Interviewer: A tryptophan sits in a loop at this site, with a cysteine right beside it. The protein is a flavodoxin from Eubacteriales, and the binder is a nanobody, numbered sequentially rather than by an antibody scheme.

Target: MANILTVYYSKKGENYFDGKIKSISKGNTEIIAEMIQKNVGGDIFEIDRAIPYPNNYKECVKESVKEMKENARPKLKEYLDNLDKYDTIFVGYPSWCGTMPMVLFSFLENYNLESKTIIPFCTNEGSGMGSSEADLRRICKGAKVLDGLSIKGSEASKSEEIVSKWAKQRASL

Starting nanobody: QVQLQESGGGLVQPGGSLRLSCAASGTTRPLYAVGWYRQAPGKERELVASIAGEIVIEYAESVEGRFTISRDNVKNTLYLQMNSLKPEDTAMYYCRDLIRDSWGQGTQVTVSS

Predicted structure:
């Protein structure tokens, strides 16, 4: 039996969506994370900052830049006790500052990830994974970090066939 | 290491225009948050304009309406279009990566008759 975790951060509300700022009720990364769990099983966990990021898009961008500049490790709303039972972890995030939001650093650095397989997925409007895969390899010491999947956030709801095929293929590794 | 190189400065008459460029190298992807700063003799370096992400742009009050920041993510180049130049705009202009705190060498803009 494969012990799989899908862990993610997702921004709802105002997002840069299909060329415009649009308010969305379910974040694009959450949509993809739920597709992964549906198709490969396992547990799912949402990463949230203890104090929510601003809903307003421009204010959120300013705060993300500040966090990145300060190399911040924001406090999280909740942590898992440990990740010992999982051998494969899907890690999902929107692209912020050309990488992943600092809350992902807070979460992942809290655990020993030696010998685990880390499978990234990223939602963005065409910018791709940025430096997020390199950052994951740097902070997930001793883990096998696979090449991730980049999904255009505005197309997330229509991506189940691609996500399903990719996730099943990655989970067999 | 990100390397930033400004160009396009020079001597111009009041009311004239210049377009500054800042080419980024040493990275395979576009810089996320970038800006133009300037430093006049005897003054502190000050923000002129910045751009973050797709559409988050800020201008100093003293240049708003006259200067326009833009960038070309394919060429990894930042621009500053400066119109209606005044003697008070005379300064060394610097490009900055706002996250890594990397600076270019600067390009001199001199506005005088």
């Amino acid at each position: 039996m494969a012990n799989i975790l899908t862990v993610y951060y997702s921004k709802k509300g105002e997002n840069y969506f299909d060329g415009k700022i649009k308010s969305i009720s379910k974040g694009n990364t959450e949509i993809i994370a739920e597709m992964i769990q549906k198709n490969v099983g396992g547990d799912i966990f949402e990463i949230d900052r203890a104090i929510p990021y601003p809903n307003n898009y421009k204010e959120c961008v300013k705060e993300s830049v500040k966090e990145m500049k300060e190399n911040a490790r924001p406090k999280l709303k909740e942590y898992l006790d440990n990740l010992d039972k999982y051998d494969t972890i899907f890690v999902g995030y929107p692209s912020w500052c050309g990488t992943m939001p600092m809350v992902l650093f807070s979460f992942l650095e809290n655990y020993n990830l030696e010998s685990k397989t880390i499978i990234p997925f990223c939602t963005n409007e065409g910018s791709g994974m940025g430096s997020s895969e390199a950052d994951l390899r740097r902070i997930c010491k001793g883990a096998k970090v696979l090449d991730g999947l980049s999904i255009k956030g505005s197309e997330a709801s229509k991506s189940e066939e691609i996500v399903s095929k990719w996730a099943k293929q990655r989970a067999s590794l | 290491q990100v390397q930033l190189q400004e160009s396009g400065g020079g001597l111009v008459q009041p009311g004239g225009s210049l377009r500054l460029s800042c080419a980024a190298s040493g990275t395979t992807r576009p810089l996320y948050a970038v800006g133009w700063y300037r430093q006049a003799p005897g003054k502190e370096r000050e923000l002129v304009a910045s751009i973050a992400g797709e559409i988050v742009i800020e201008y100093a009050e003293s240049v708003e309406g006259r200067f326009t920041i833009s960038r070309d993510n394919v060429k990894n180049t930042l621009y500053l279009q400066m119109n209606s130049l005044k003697p008070e705009d005379t300064a060394m202009y610097y490009c900055r990566d706002l996250i890594r705190d990397s600076w270019g060498q600067g390009t001199q803009v001199t506005v005088s008759s």

How do they meet?

Designer: That pair is the target's W96 and C97. The nanobody's Y32 in CDR1 and I99 in CDR3 rest against C97 and a neighbouring helix, while CDR2 reaches the target's Y16, I21 and Y57. All the structures and binding effects here are computed, and would take experiments to confirm.

Interviewer: What do I57T and L98E do together?

Designer: Predicted affinity increases, and this candidate becomes the running best. Binder position 57 has no lasting target contact either way, and position 98 only grazes the target's K69. A glutamate may suit that positive neighbour, but the contacts don't explain the gain.

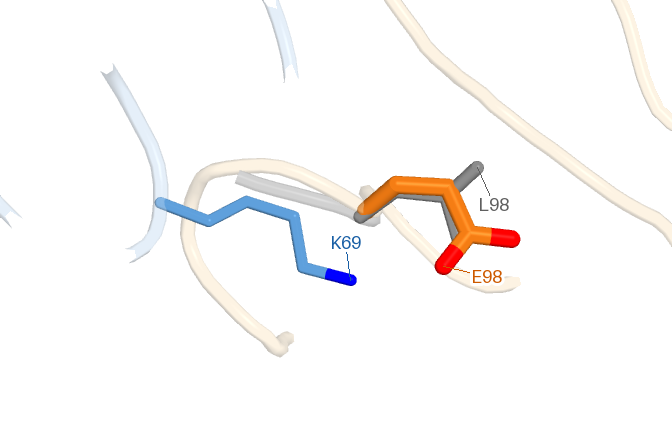
L98E near the target's K69, with the old side chain gray, the new one orange and target residues blue. Dashes in these pictures mark polar contacts in a single prediction; the text counts only contacts that most of the models share.

Interviewer: And V56M with I99F?

Designer: That candidate is predicted to bind far worse, with no reliable placement on the target. V56 had rested against the target's Y57, K58 and V61, and I99 against its M68 and C97. Both replacements are bulkier, so crowding is plausible at either spot.

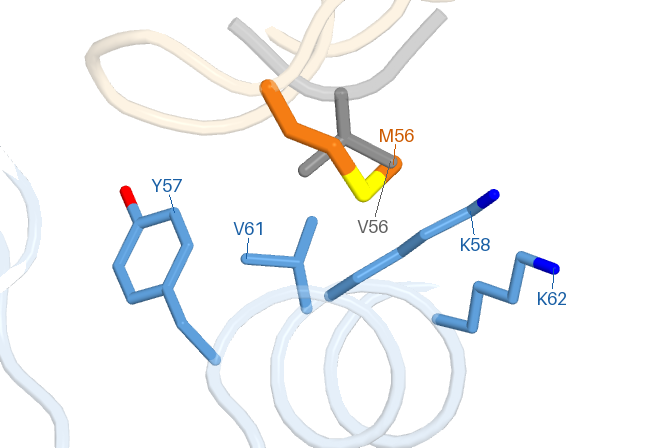
V56M beside the target's Y57, K58, V61 and K62.

Interviewer: How about E54L and E98S?

Designer: Predicted affinity decreases. Leucine lies against the target's Y16 as glutamate did, and serine still just brushes its K69. With contacts so similar, the loss of either negative charge is only a possible explanation.

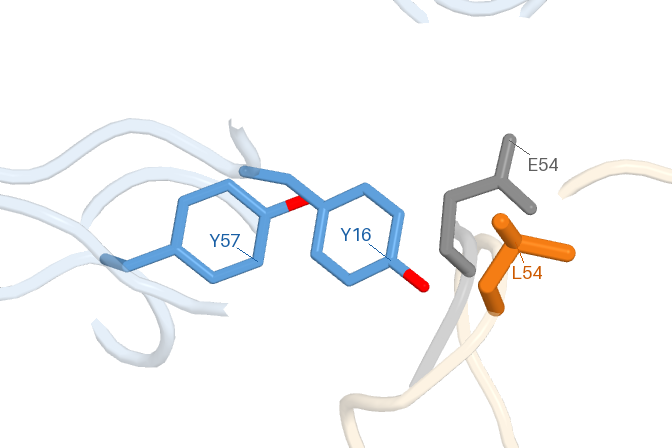
E54L with the target's Y16 and Y57.

Interviewer: What comes of I55M, V56L and E98K?

Designer: The candidate is predicted to bind worse, and its position is uncertain. The swaps reshape I55, which touched the target's Y16 and I21, enlarge V56, and put a positive charge near the target's K69. Any of these could contribute.

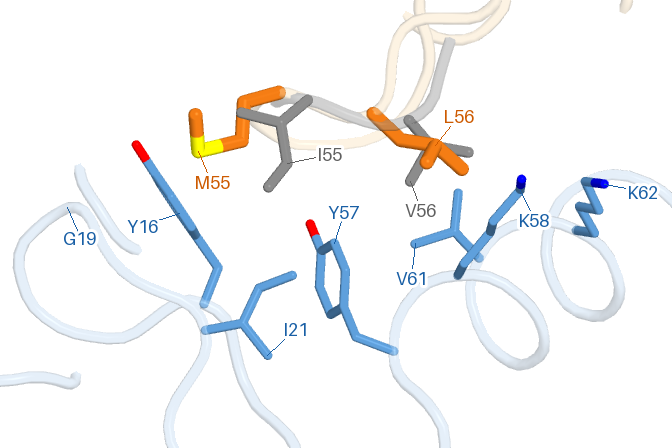
I55M and V56L among target residues including Y16, I21, Y57 and V61.

Interviewer: What about V56I alone?

Designer: It lowers predicted affinity. Isoleucine keeps the target's Y57 and K58 but loses V61. Since it adds only a methylene, I infer that this spot is sensitive to size and shape.

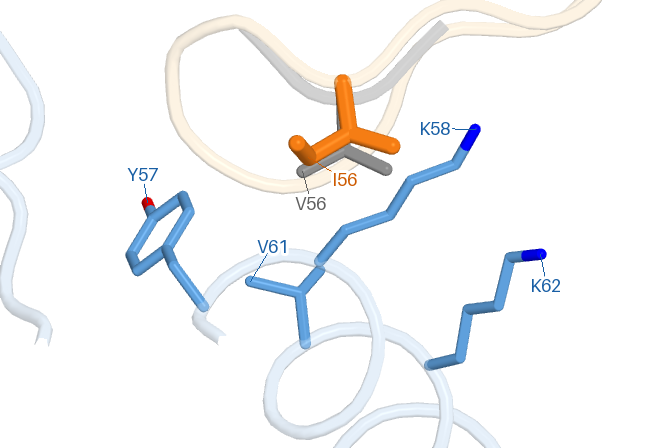
V56I next to the target's Y57, K58, V61 and K62.

Interviewer: Take R29Q, I55Y and E58K.

Designer: Predicted affinity falls sharply, and no convincing complex emerges. R29 had touched the target's S131, I55 its Y16 and I21, and E58 formed a salt bridge with its K62. Lysine facing lysine could repel, though the other swaps may matter as much.

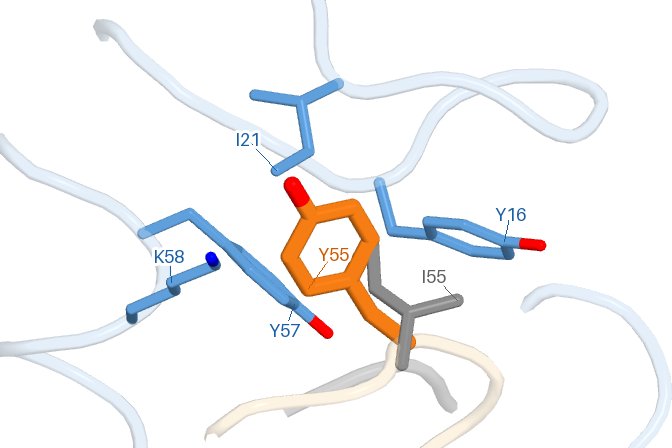
I55Y with the target's Y16, I21, Y57 and K58.

Interviewer: Where do Y32Q and I99H lead?

Designer: To much worse predicted binding, without a dependable pose. Y32 had covered the target's V65 and C97, and I99 its M68 and C97. That surface is largely nonpolar, so more polar side chains probably cover it poorly.

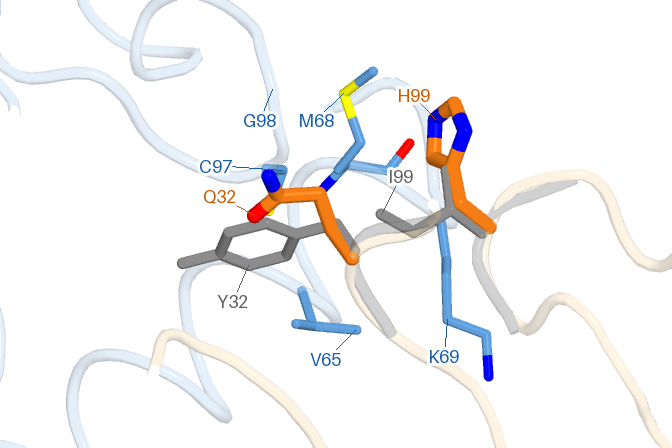
I99H and Y32Q, laid onto the earlier pose, near the target's V65, M68 and C97.

Interviewer: And Y32W, V34A and I55G?

Designer: This candidate is predicted to bind better and takes over as the running best. Tryptophan keeps the target's V65 and C97 and adds V61 and W96, consistent with a broader ring covering more nonpolar surface. G55 gives up the target's I21 and hardly reaches Y16, while position 34 makes no consistent contact before or after.

The nanobody also shifts. Its R29 gains a salt bridge to the target's D135, and R29 and P30 settle against the target's G98. In exchange, A33 leaves the target's V65, V56 leaves V61, and E58 loses its bridge to K62. The credit belongs to the swaps as a set.

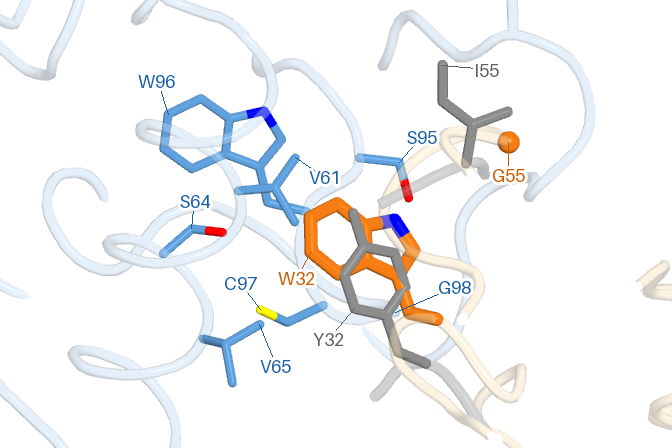
Y32W and I55G, with target residues including V61, V65, W96 and C97.

Interviewer: From there, what do G53S and E54L do?

Designer: They bring a large decrease in predicted affinity and leave the pose unresolved. In the running best, E54 lies against the target's Y16, N124 and E125, and hydrogen-bonds to S127 and the E125 backbone. Leucine's side chain cannot make such bonds. Serine also adds bulk where G53 skims the target's Y57 and V61.

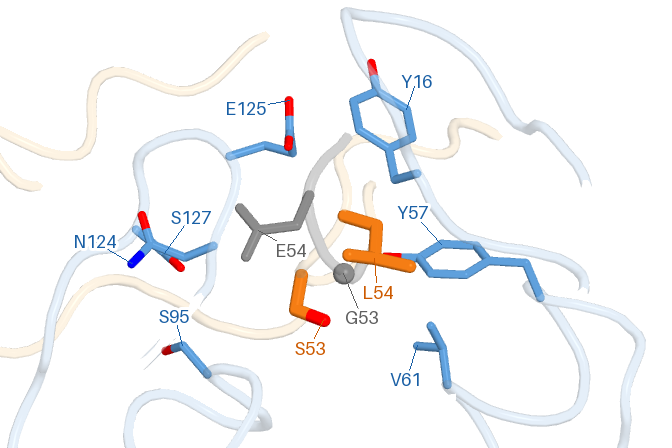
E54L and G53S, laid onto the earlier pose, near the target's Y16, Y57, E125 and S127.

Interviewer: How do W32Y, G55I and E58K fare?

Designer: They are predicted to bind far worse. Tyrosine loses the target's V61, and the binder's new K58 finds no stable partner. I55 regains the target's Y16 and I21, and A33 and V56 return to the helix, but E54 loses its E125 packing and a hydrogen bond to S127. The recovered contacts apparently don't make up the difference.

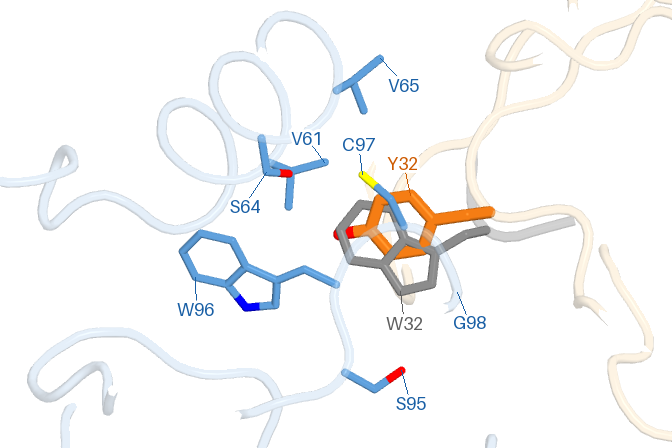
W32Y among target residues including V61, V65, W96 and C97.

Interviewer: What does T28I do by itself?

Designer: Predicted affinity increases, making this the running best. Threonine only grazed the target's S131, whereas isoleucine lies against both G130 and S131. Glycine leaves the backbone exposed, which may give a longer nonpolar side chain somewhere to rest. The binder's R29 also trades packing on the target's S131 for C97.

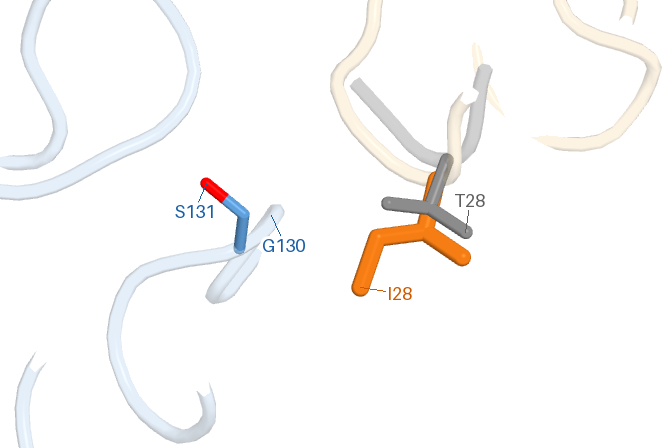
T28I beside the target's G130 and S131.

Interviewer: And I28L, P30Y and E54F?

Designer: That candidate is predicted to bind much worse, and the pose moves. L28 loses the target's G130, Y30 sits on G126 and S127 instead of G98, and F54 loses the hydrogen bonds to E125 and S127. The binder's R29 leaves the target's C97 and G98, and framework N73 loses a hydrogen bond to the G126 backbone. V56 and E58 gain helix contacts, seemingly too little to compensate.

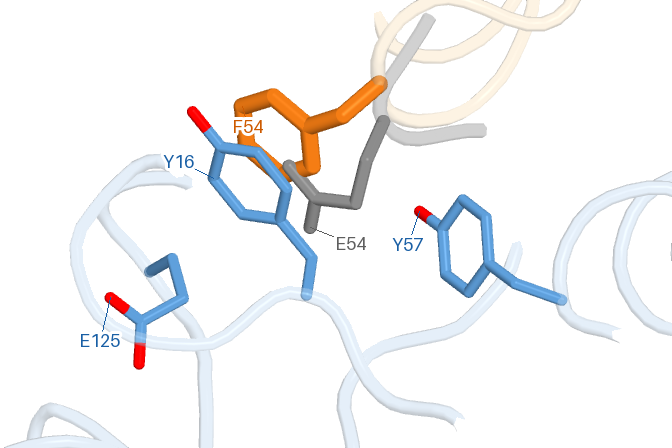
E54F, with the old binder laid onto the new pose, near the target's Y16, Y57 and E125.

Interviewer: What happens with G55S and I99W?

Designer: Predicted affinity drops steeply, and the nanobody has no trustworthy placement. I99 had fitted against the target's V65 and C97, where tryptophan may be too large. Serine could also restrict a CDR2 backbone that glycine leaves flexible.

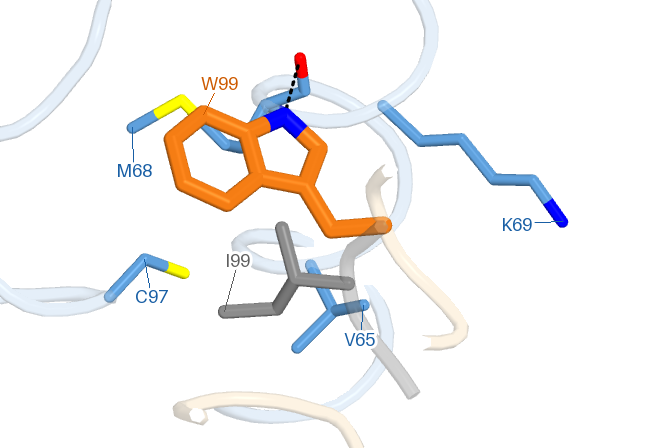
I99W near the target's V65, M68, K69 and C97.

Interviewer: How about E54P?

Designer: It is predicted to bind worse. Proline keeps the target's Y16 and the backbone hydrogen bond to Y57, but loses N124, E125 and S127. The binder's R29 also leaves C97 and N73 loses G126, while A33, V56 and E58 pick up helix contacts. This lone swap suggests that glutamate's polar reach matters, although proline constrains the backbone too.

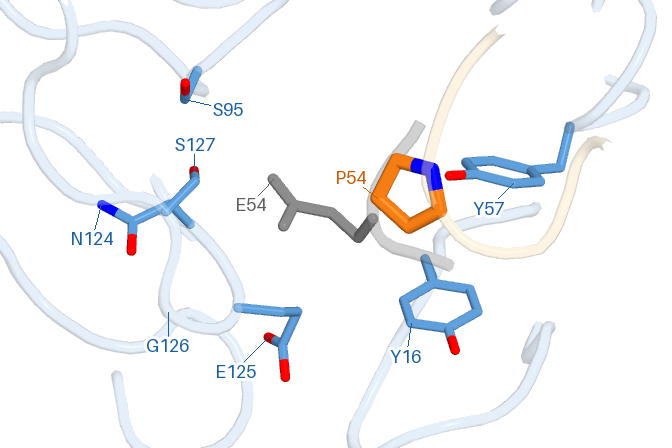
E54P with target residues including Y16, Y57, N124, E125 and S127.

Interviewer: And W32Y with V56F?

Designer: Predicted affinity decreases greatly. Tyrosine again loses the target's V61, and F56 keeps I21, Y57 and K58 but loses Y16. Elsewhere, R29 moves from the target's C97 to S131, and N73 and E98 lose hydrogen bonds to G126 and K69. A smaller ring at 32 and extra bulk at 56 could both disturb the fit.

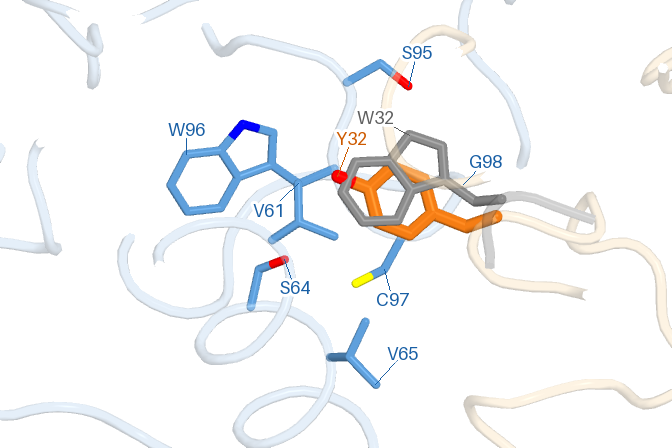
W32Y against target residues including V61, V65, W96 and C97.

Interviewer: What does G53D do?

Designer: The candidate is predicted to bind worse. Aspartate does add contacts, hydrogen-bonding to the target's Y57 and C97 backbone and touching V61, and W32 and E58 gain some too. But I28 loses the target's S131, R29 loses C97 and G98, and the binder's R96 ends up near the like-charged K69 of the target. Filling this gap may displace CDR1, and partly burying a charge could be costly.

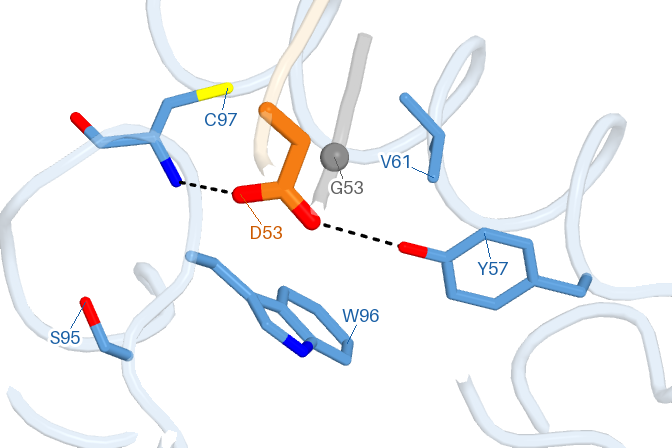
G53D among the target's Y57, V61, S95, W96 and C97.

Interviewer: Which design comes out best overall?

Designer: The one carrying T28I, Y32W, V34A, I55G, I57T and L98E. It is predicted to bind far better than the start, with moderate confidence in the modelled interface.

Final nanobody: QVQLQESGGGLVQPGGSLRLSCAASGTIRPLWAAGWYRQAPGKERELVASIAGEGVTEYAESVEGRFTISRDNVKNTLYLQMNSLKPEDTAMYYCRDEIRDSWGQGTQVTVSS

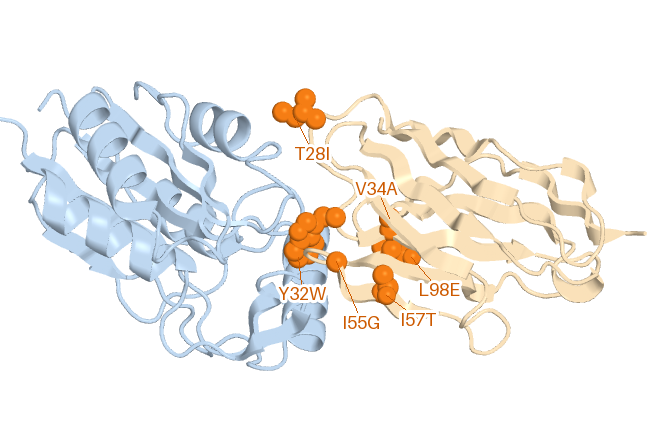
The final complex, with the target pale blue, the binder pale orange and the changed side chains as orange spheres.

Interviewer: So what does this target want from a binder?

Designer: The predictions favor nonpolar cover over the target's V61, V65, W96 and C97, supplied by a broad tryptophan at binder position 32 and a compact isoleucine at 99. Along the target's loops, they favor isoleucine at 28 against G130 and S131, proline at 30 against G98, and arginine at 29 pairing with D135. Glutamate at 54 hydrogen-bonds to the target's E125 backbone and S127, with framework N73 reaching G126. Small residues suit the rest of CDR2: glycine at 53 and 55, and valine at 56 against the target's Y16, I21, Y57 and K58. Near the target's K69, the binder's acidic E98 and D101 fit, with D101 forming the salt bridge.

The predictions argue against enlarging 53 or 56 and against giving up the glutamate at 54. Aromatic residues at 99, and lysine at 58 or 98, also appear unfavorable, though they occur only alongside other swaps. A new contact is worth little here if it costs the binder its hold on the target's loops.